Reshaping a minibinder against a VapC family toxin

The surface covered by the binder was a largely hydrophobic patch of helices, bordered by two loops, on a VapC family toxin of a type II toxin-antitoxin system from the Rhizobium/Agrobacterium group. All structures and outcomes here came from computed predictions of the interface, not from measurements.

Target sequence: MRPAGPIYLNTNVLISLGEAGSLIGRQLLQMIALQKPDDAPVFLTSRLAFAELMVKPLREKDSVMASLYSAWAMSSPWLCVCEVDDRVLDLAALLRAGASRVKLPDAIHLACAIVHKCPLFMTFDLALQAVPVLDHPFLGPVDMAPLSIIRPDDTSLTALLESLSS

Starting binder sequence: SAEEKEKKLKKFLENFDPKDAKALQKVIEGYTPEEMLEFFKNNPELAQKALDKLSKMSPEELSLLDMLAPAVLAAIR

This is the structural model for those sequences.
């Protein structure tokens, strides 16, 4: 069954598209290649992800990778890049308050995925196992669309590719 | 190795029409990544065909063409 919206890519997963020879990167390319003209982008990420991945090219003065990442940061038919706005930041604060082990950058990534109604959040981070049920201390329960966290491994990505091919 | 890289390039170019194959070979062998990006931005149908071909190659084969996939992805519009 096709996902009901775009798949959110955490920064480390997005890096896999730039790494030649990775099995994960190849499977992500396959998902992009399956898109038809006029499909909504299969992937979504945030400006935070690009802040994180640009650090290495800037530190190493790698003008090639800096140029490529800058071009990727412009939304395209395969990748929607969302802003980190007040809705995202307010939700990120709530996520971190409710789950003290979630660091603020991870909370911002999760908040972006929730605000944009992504059904799947793809990350290599084993500490991110589930999205907590949120109860705003002053406003009560928060209505959130379901979000599943998946780790990109051969089994999970093969199953996802099969669902996208239907 | 140069021999393995040439073999994988020939495999990548397989089944492109001769005009496209010649252009892609020139890009892969001689262009900087910035020049690759500009080329694919100006040739969107070829960028899509390149993406489709890259998606069918093994991880080992892709490692020998390492900047091609990132540049093609950067150019898709």
């Amino acid at each position: 069954m096709r996902p009901a919206g775009p798949i959110y890519l955490n920064t480390n997963v997005l890096i896999s598209l730039g790494e030649a020879g990775s099995l994960i990167g190849r499977q992500l390319l396959q998902m992009i290649a399956l898109q038809k003209p006029d499909d909504a982008p299969v992937f979504l990420t945030s400006r935070l992800a690009f802040a994180e991945l640009m650090v290495k090219p800037l530190r190493e003065k790698d003008s090639v990778m800096a140029s490529l990442y800058s071009a990727w940061a412009m939304s395209s038919p395969w990748l929607c890049v969302c802003e980190v706005d007040d809705r995202v930041l307010d939700l990120a604060a709530l996520l971190r308050a409710g789950a003290s082990r979630v660091k603020l950058p991870d909370a911002i990534h999760l908040a972006c995925a929730i605000v944009h109604k992504c059904p799947l959040f793809m990350t290599f981070d084993l500490a991110l196992q589930a999205v907590p049920v949120l109860d705003h201390p002053f406003l009560g329960p928060v209505d959130m669309a379901p979000l599943s966290i998946i780790r990109p491994d051969d089994t999970s990505l093969t199953a996802l590719l099969e669902s996208l091919s239907s | 190795s140069a021999e393995e890289k040439e073999k994988k390039l020939k495999k990548f170019l397989e089944n492109f029409d001769p005009k496209d194959a010649k252009a892609l070979q020139k890009v892969i062998e001689g262009y900087t990544p910035e020049e690759m990006l500009e080329f694919f931005k100006n040739n969107p149908e070829l960028a899509q065909k390149a993406l489709d071909k890259l998606s069918k190659m093994s991880p080992e084969e892709l490692s020998l063409l390492d900047m091609l996939a990132p540049a093609v992805l950067a150019a898709i519009r």

The 77-residue binder met this patch mainly through its fifth helix. Its Pro59 lay against the target's Gly21 to Leu23 and Arg26, Pro70 against Gly18, and Leu73 among Leu17, Leu29, Ile32, Trp72 and Trp78. Each trial changed the baseline, meaning the best design so far.

The first trial combined P59K and L73E, and predicted binding was far weaker. No reliable complex emerged, so the new contacts were unknown. Putting a charged glutamate among the target's aliphatic and aromatic side chains was probably costly, though the lysine could have contributed. The starting design remained the baseline.

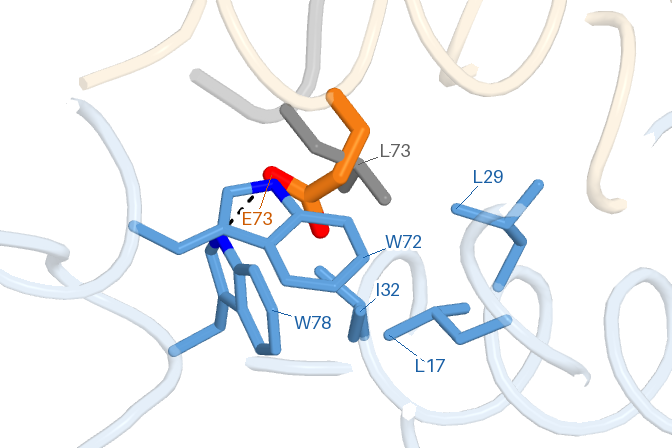
L73E beside target Leu17, Leu29, Ile32, Trp72 and Trp78, with the old side chain gray, the new one orange and target residues blue. These views use one predicted model apiece and draw its polar contacts as dashes; the text counts only contacts that most of the models share.

Trial 2 paired P59Y with A74G, both in the fifth helix, and was predicted to be advantageous. Tyr59 kept only the target's Leu23 from proline's contacts, while Gly74, like alanine, just grazed the target. Elsewhere, binder Leu37 reached target Ala71 and binder Leu51 reached target Ile32, although binder Leu73 lost target Leu17. The binder may have settled differently, but neither change could be credited alone. Both entered the baseline.

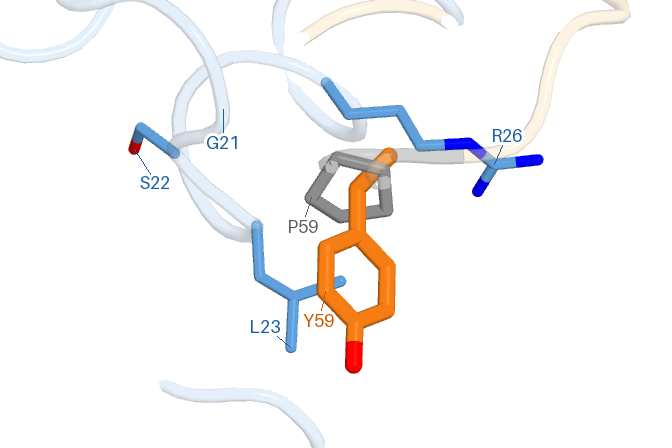
P59Y with target Gly21, Ser22, Leu23 and Arg26.

Y59H came next, and the design was predicted to bind better. Where tyrosine had rested only on the target's Leu23, histidine also met Gly21 and Arg26 and hydrogen-bonded to the Gly21 backbone. The smaller ring seemed to fit this loop edge more closely, and His59 was kept.

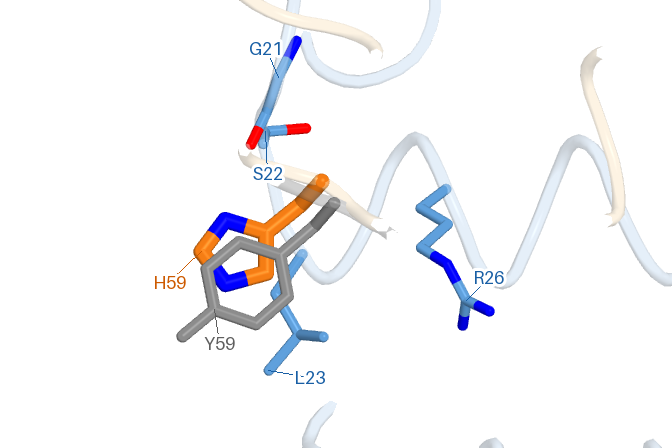
Y59H with target Gly21, Ser22, Leu23 and Arg26.

Trial 4 introduced D66N, A69K and P70L along the fifth helix, and predicted binding was stronger. Asp66 had only brushed the target's Ala20, whereas Asn66 lay against it and hydrogen-bonded to the Gly18 backbone. Lys69 reached beyond alanine's range to bond with the backbone of target Leu17 and Glu19. Leu70 kept proline's contacts, including a backbone hydrogen bond to target Trp72, and added nonpolar contact with Met65 and Trp72. Donors for exposed carbonyls and extra hydrophobic cover were both plausible benefits, and all three changes were carried forward.

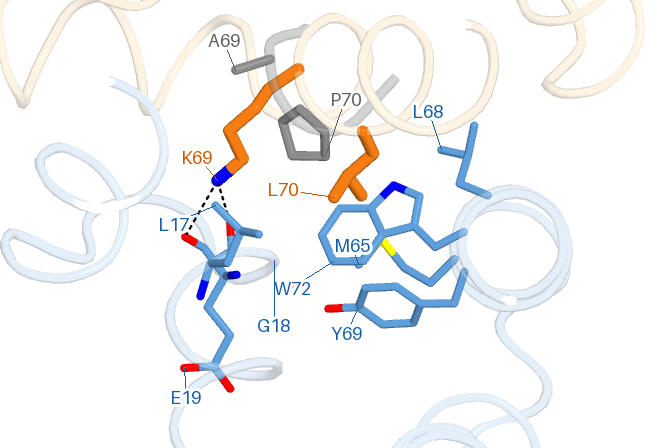
P70L and A69K with target Leu17, Gly18, Glu19, Met65, Leu68 and Trp72.

D52R and L62Q, in trial 5, were predicted to be tolerated. Asp52, in the fourth helix, had skimmed the target's Ala33, and arginine found no lasting partner. Gln62 retained leucine's contact with target Arg26 but lost Leu29, while binder Ser63 gained a hydrogen bond to the target's Gly21 backbone. Losses and gains may have balanced, and the baseline stood.

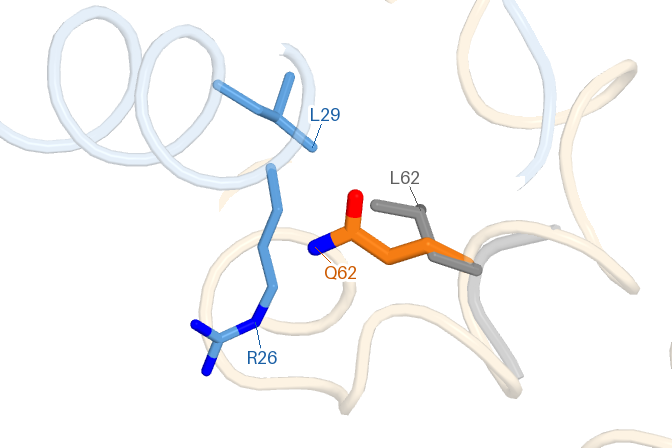
L62Q with target Arg26 and Leu29.

Trial 6 brought together L51I, S55M and L73W, which were predicted to be severely damaging. The complex could not be modelled with confidence. In the baseline, Leu51 had covered the target's Leu29, Ile32 and Ala33, and Ser55 had made a backbone hydrogen bond to target Gln30. Tryptophan may have been too large for Leu73's pocket, but the two fourth-helix changes were also suspects. None was kept.

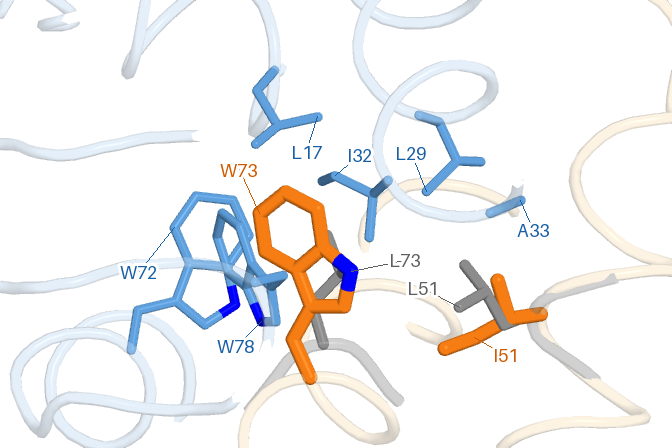
L73W and L51I, laid onto the earlier design's pose, with target Leu17, Leu29, Ile32, Ala33, Trp72 and Trp78.

With L73I and R77M, in trial 7, the design was predicted to bind worse. Ile73 preserved most of leucine's contacts but missed the target's Leu29. At the binder's tip, Met77 gave up arginine's hydrogen bond to the target's Ala71 backbone and only grazed Pro77. Either isoleucine's different branching or the missing donor could have been responsible, and both changes were dropped.

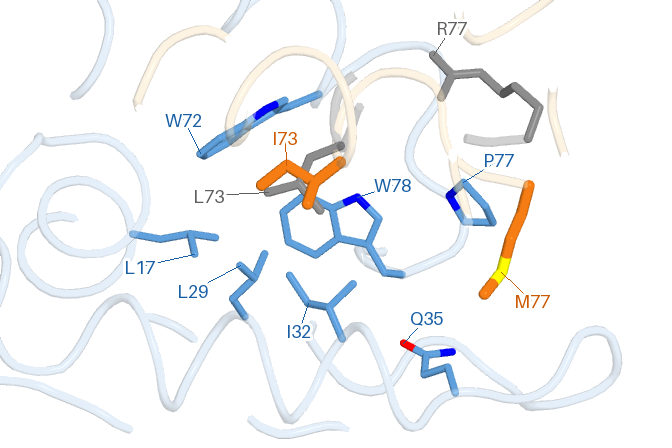
L73I and R77M with target Leu17, Leu29, Ile32, Trp72, Pro77 and Trp78.

Trial 8 made the single change L54Y, and predicted binding became much weaker. Leucine had made only glancing contact with the target's Leu29, and tyrosine did likewise with Arg26 and Leu29, while binder Leu51 lost its hold on Leu29. These small shifts did not explain so large a drop, though the ring may have disturbed the fourth helix's packing. Leu54 stayed.

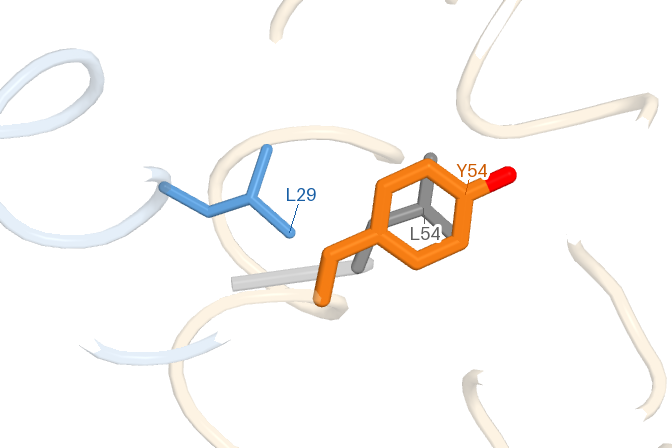
L54Y beside target Leu29.

The ninth trial, H59P, N66S and G74A, was predicted to be damaging. Pro59 could not form histidine's hydrogen bond to the target's Gly21, and the shorter Ser66 lost asparagine's bond to Gly18. Ala74 remained at the margin of the interface, but binder Leu37 lost target Ala71, a contact that had arrived with Gly74. Any of these losses might have mattered, and the baseline was retained.

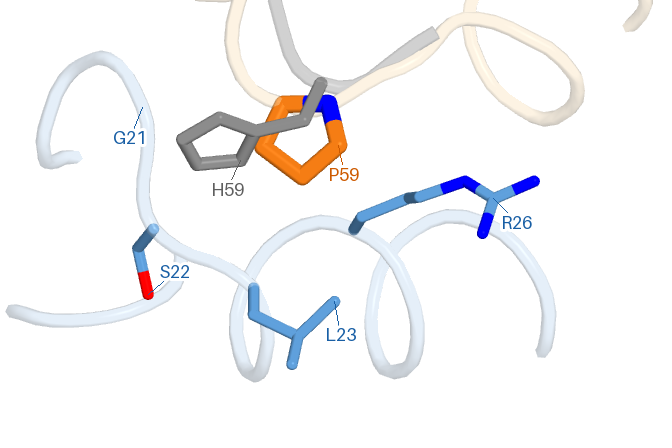
H59P with target Gly21, Ser22, Leu23 and Arg26.

For P33E with L73F, in trial 10, predicted binding was far weaker. Phe73 touched the same target residues as leucine. In the third helix, Glu33 kept proline's contacts with target Val64 and Leu68 but not Ser67, and neighboring binder Glu34 lost its hydrogen bond to that serine. The contacts hardly accounted for the size of the effect, although a crowded ring or a charge beside nonpolar residues might have. Neither change was adopted.

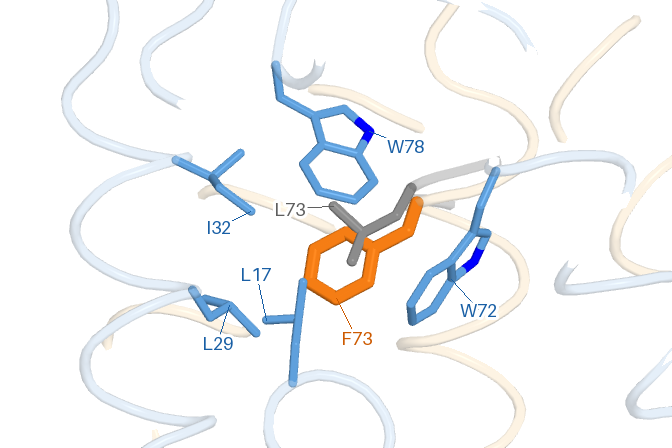
L73F with target Leu17, Leu29, Ile32, Trp72 and Trp78.

Trial 11 combined H59P, N66S and L70P and was predicted to bind worse. The hydrogen bonds to the target's Gly21 and Gly18 disappeared again, and Pro70 lacked leucine's contacts with target Gly18 and Met65. Sharing H59P and N66S with trial 9, this result cast suspicion on that pair without separating them. The baseline did not move.

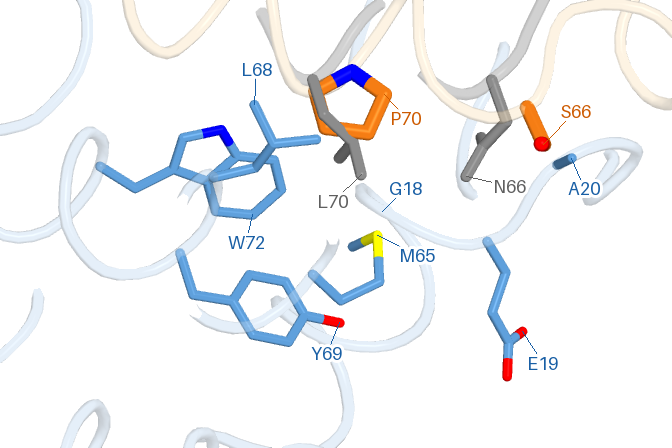
L70P and N66S with target Gly18, Ala20, Met65, Leu68 and Trp72.

Trial 12 tested D52E and L70Q, and predicted binding was essentially unchanged. Glu52 made no persistent contact. Gln70 lay against the target's Met65, Leu68 and Trp72 as leucine had, and hydrogen-bonded to the Gly18 backbone. This suggested that a polar side chain could serve here if it covered the same surface and found a partner. The baseline kept Asp52 and Leu70.

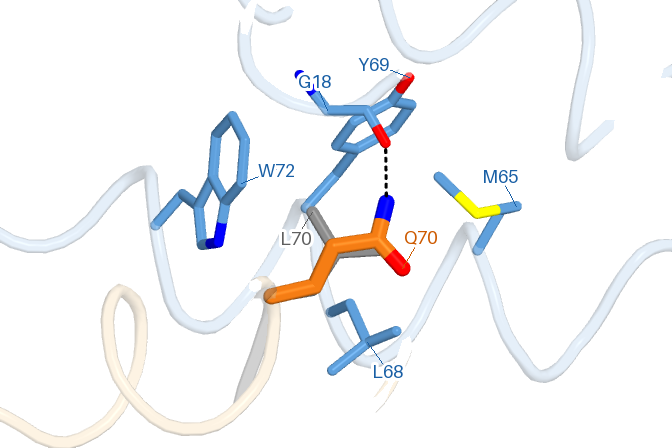
L70Q with target Gly18, Met65, Leu68 and Trp72.

N66D, L73K and I76F followed in trial 13 and were predicted to be highly damaging. No dependable binding arrangement was found. Aspartate would lack the amide donor that Asn66 offered the target's Gly18, lysine would bring a charge into Leu73's hydrophobic pocket, and phenylalanine would add bulk where Ile76 had met target Pro77. The buried charge seemed the likeliest cause, but all three were discarded untested on their own.

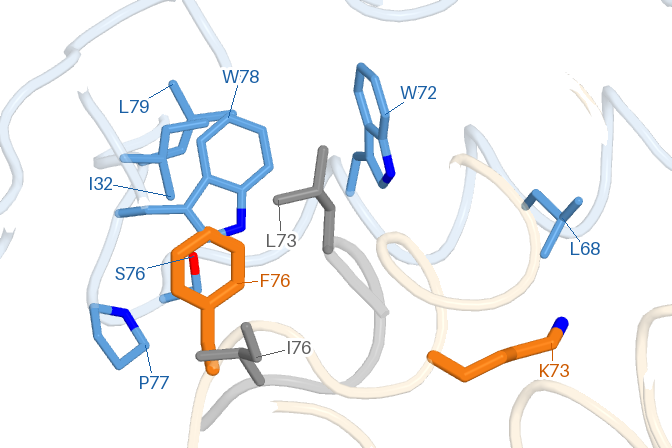
L73K and I76F, laid onto the earlier design's pose, with target Ile32, Trp72, Pro77 and Trp78.

In trial 14, G74L alone was predicted to bind far worse. Glycine had sat lightly against the target's Ala71 and Trp72, and with leucine the complex could no longer be placed reliably. Since alanine had fitted here earlier, there was probably room only for a very small residue. Gly74 was retained.

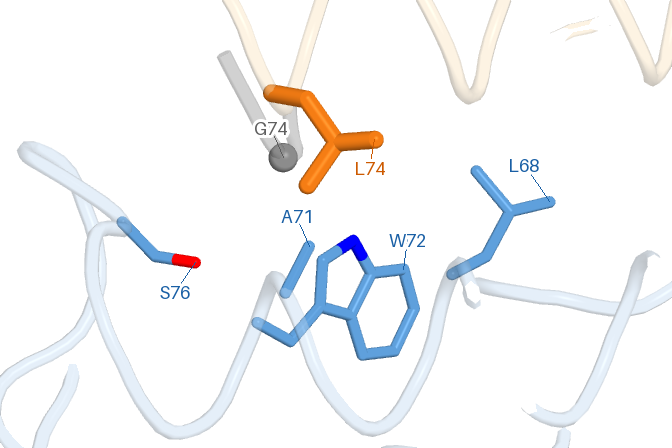
G74L with target Leu68, Ala71, Trp72 and Ser76.

Trial 15 made H59I and I76M, and predicted binding was stronger. Ile59 lost histidine's hydrogen bond but covered the target's Gly21, Ser22 and Leu23 and added Arg26, to which binder Met57 regained a backbone hydrogen bond. In the terminal loop, Met76 lay against target Trp78, whereas isoleucine had met Pro77. Closer nonpolar fit at either position could have helped, and both changes were kept.

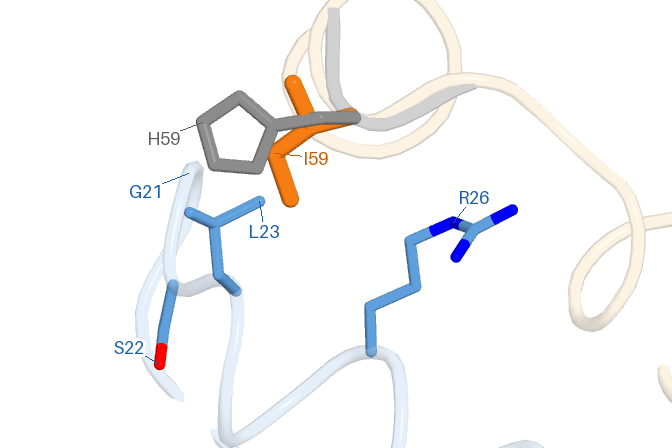
H59I with target Gly21, Ser22, Leu23 and Arg26.

This design was the best overall. Carrying P59I, D66N, A69K, P70L, A74G and I76M, it had a confidently modelled interface and was predicted to bind far better than the start.

Final binder sequence: SAEEKEKKLKKFLENFDPKDAKALQKVIEGYTPEEMLEFFKNNPELAQKALDKLSKMSIEELSLLNMLKLAVLGAMR

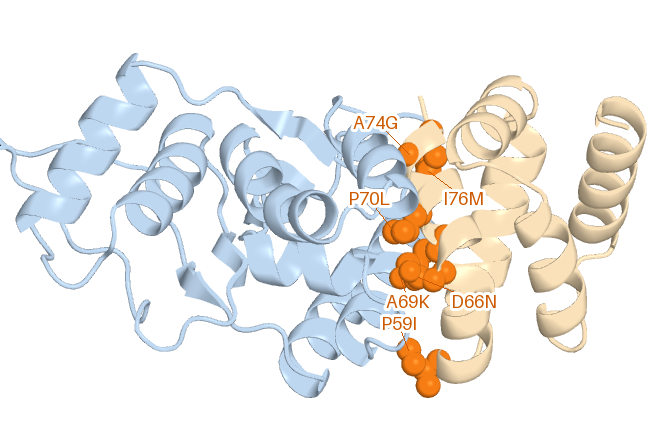
The final complex, with the target pale blue, the binder pale orange and side chains that differ from the start as orange spheres.

The predictions favored leucine at binder position 73, in the pocket formed by the target's Leu17, Leu29, Ile32, Trp72 and Trp78. Every replacement, whether charged, aromatic or differently branched, belonged to a poorer design, though each came with other changes. Around this core, they favored leucine or glutamine at 70, and hydrogen-bond donors such as Asn66 and Lys69 facing the target's backbone from Leu17 to Glu19. Position 59 did best with isoleucine, alongside Met76 on target Trp78, and preferred histidine to tyrosine. Binder Pro33, Glu34, Leu37, Leu51, Ser55 and Arg77 supported the edges, while 52 and 62 appeared more permissive. The clearest things to avoid were bulk at 74 and tyrosine at 54, two positions that scarcely touched the target yet where a single change sharply weakened predicted binding.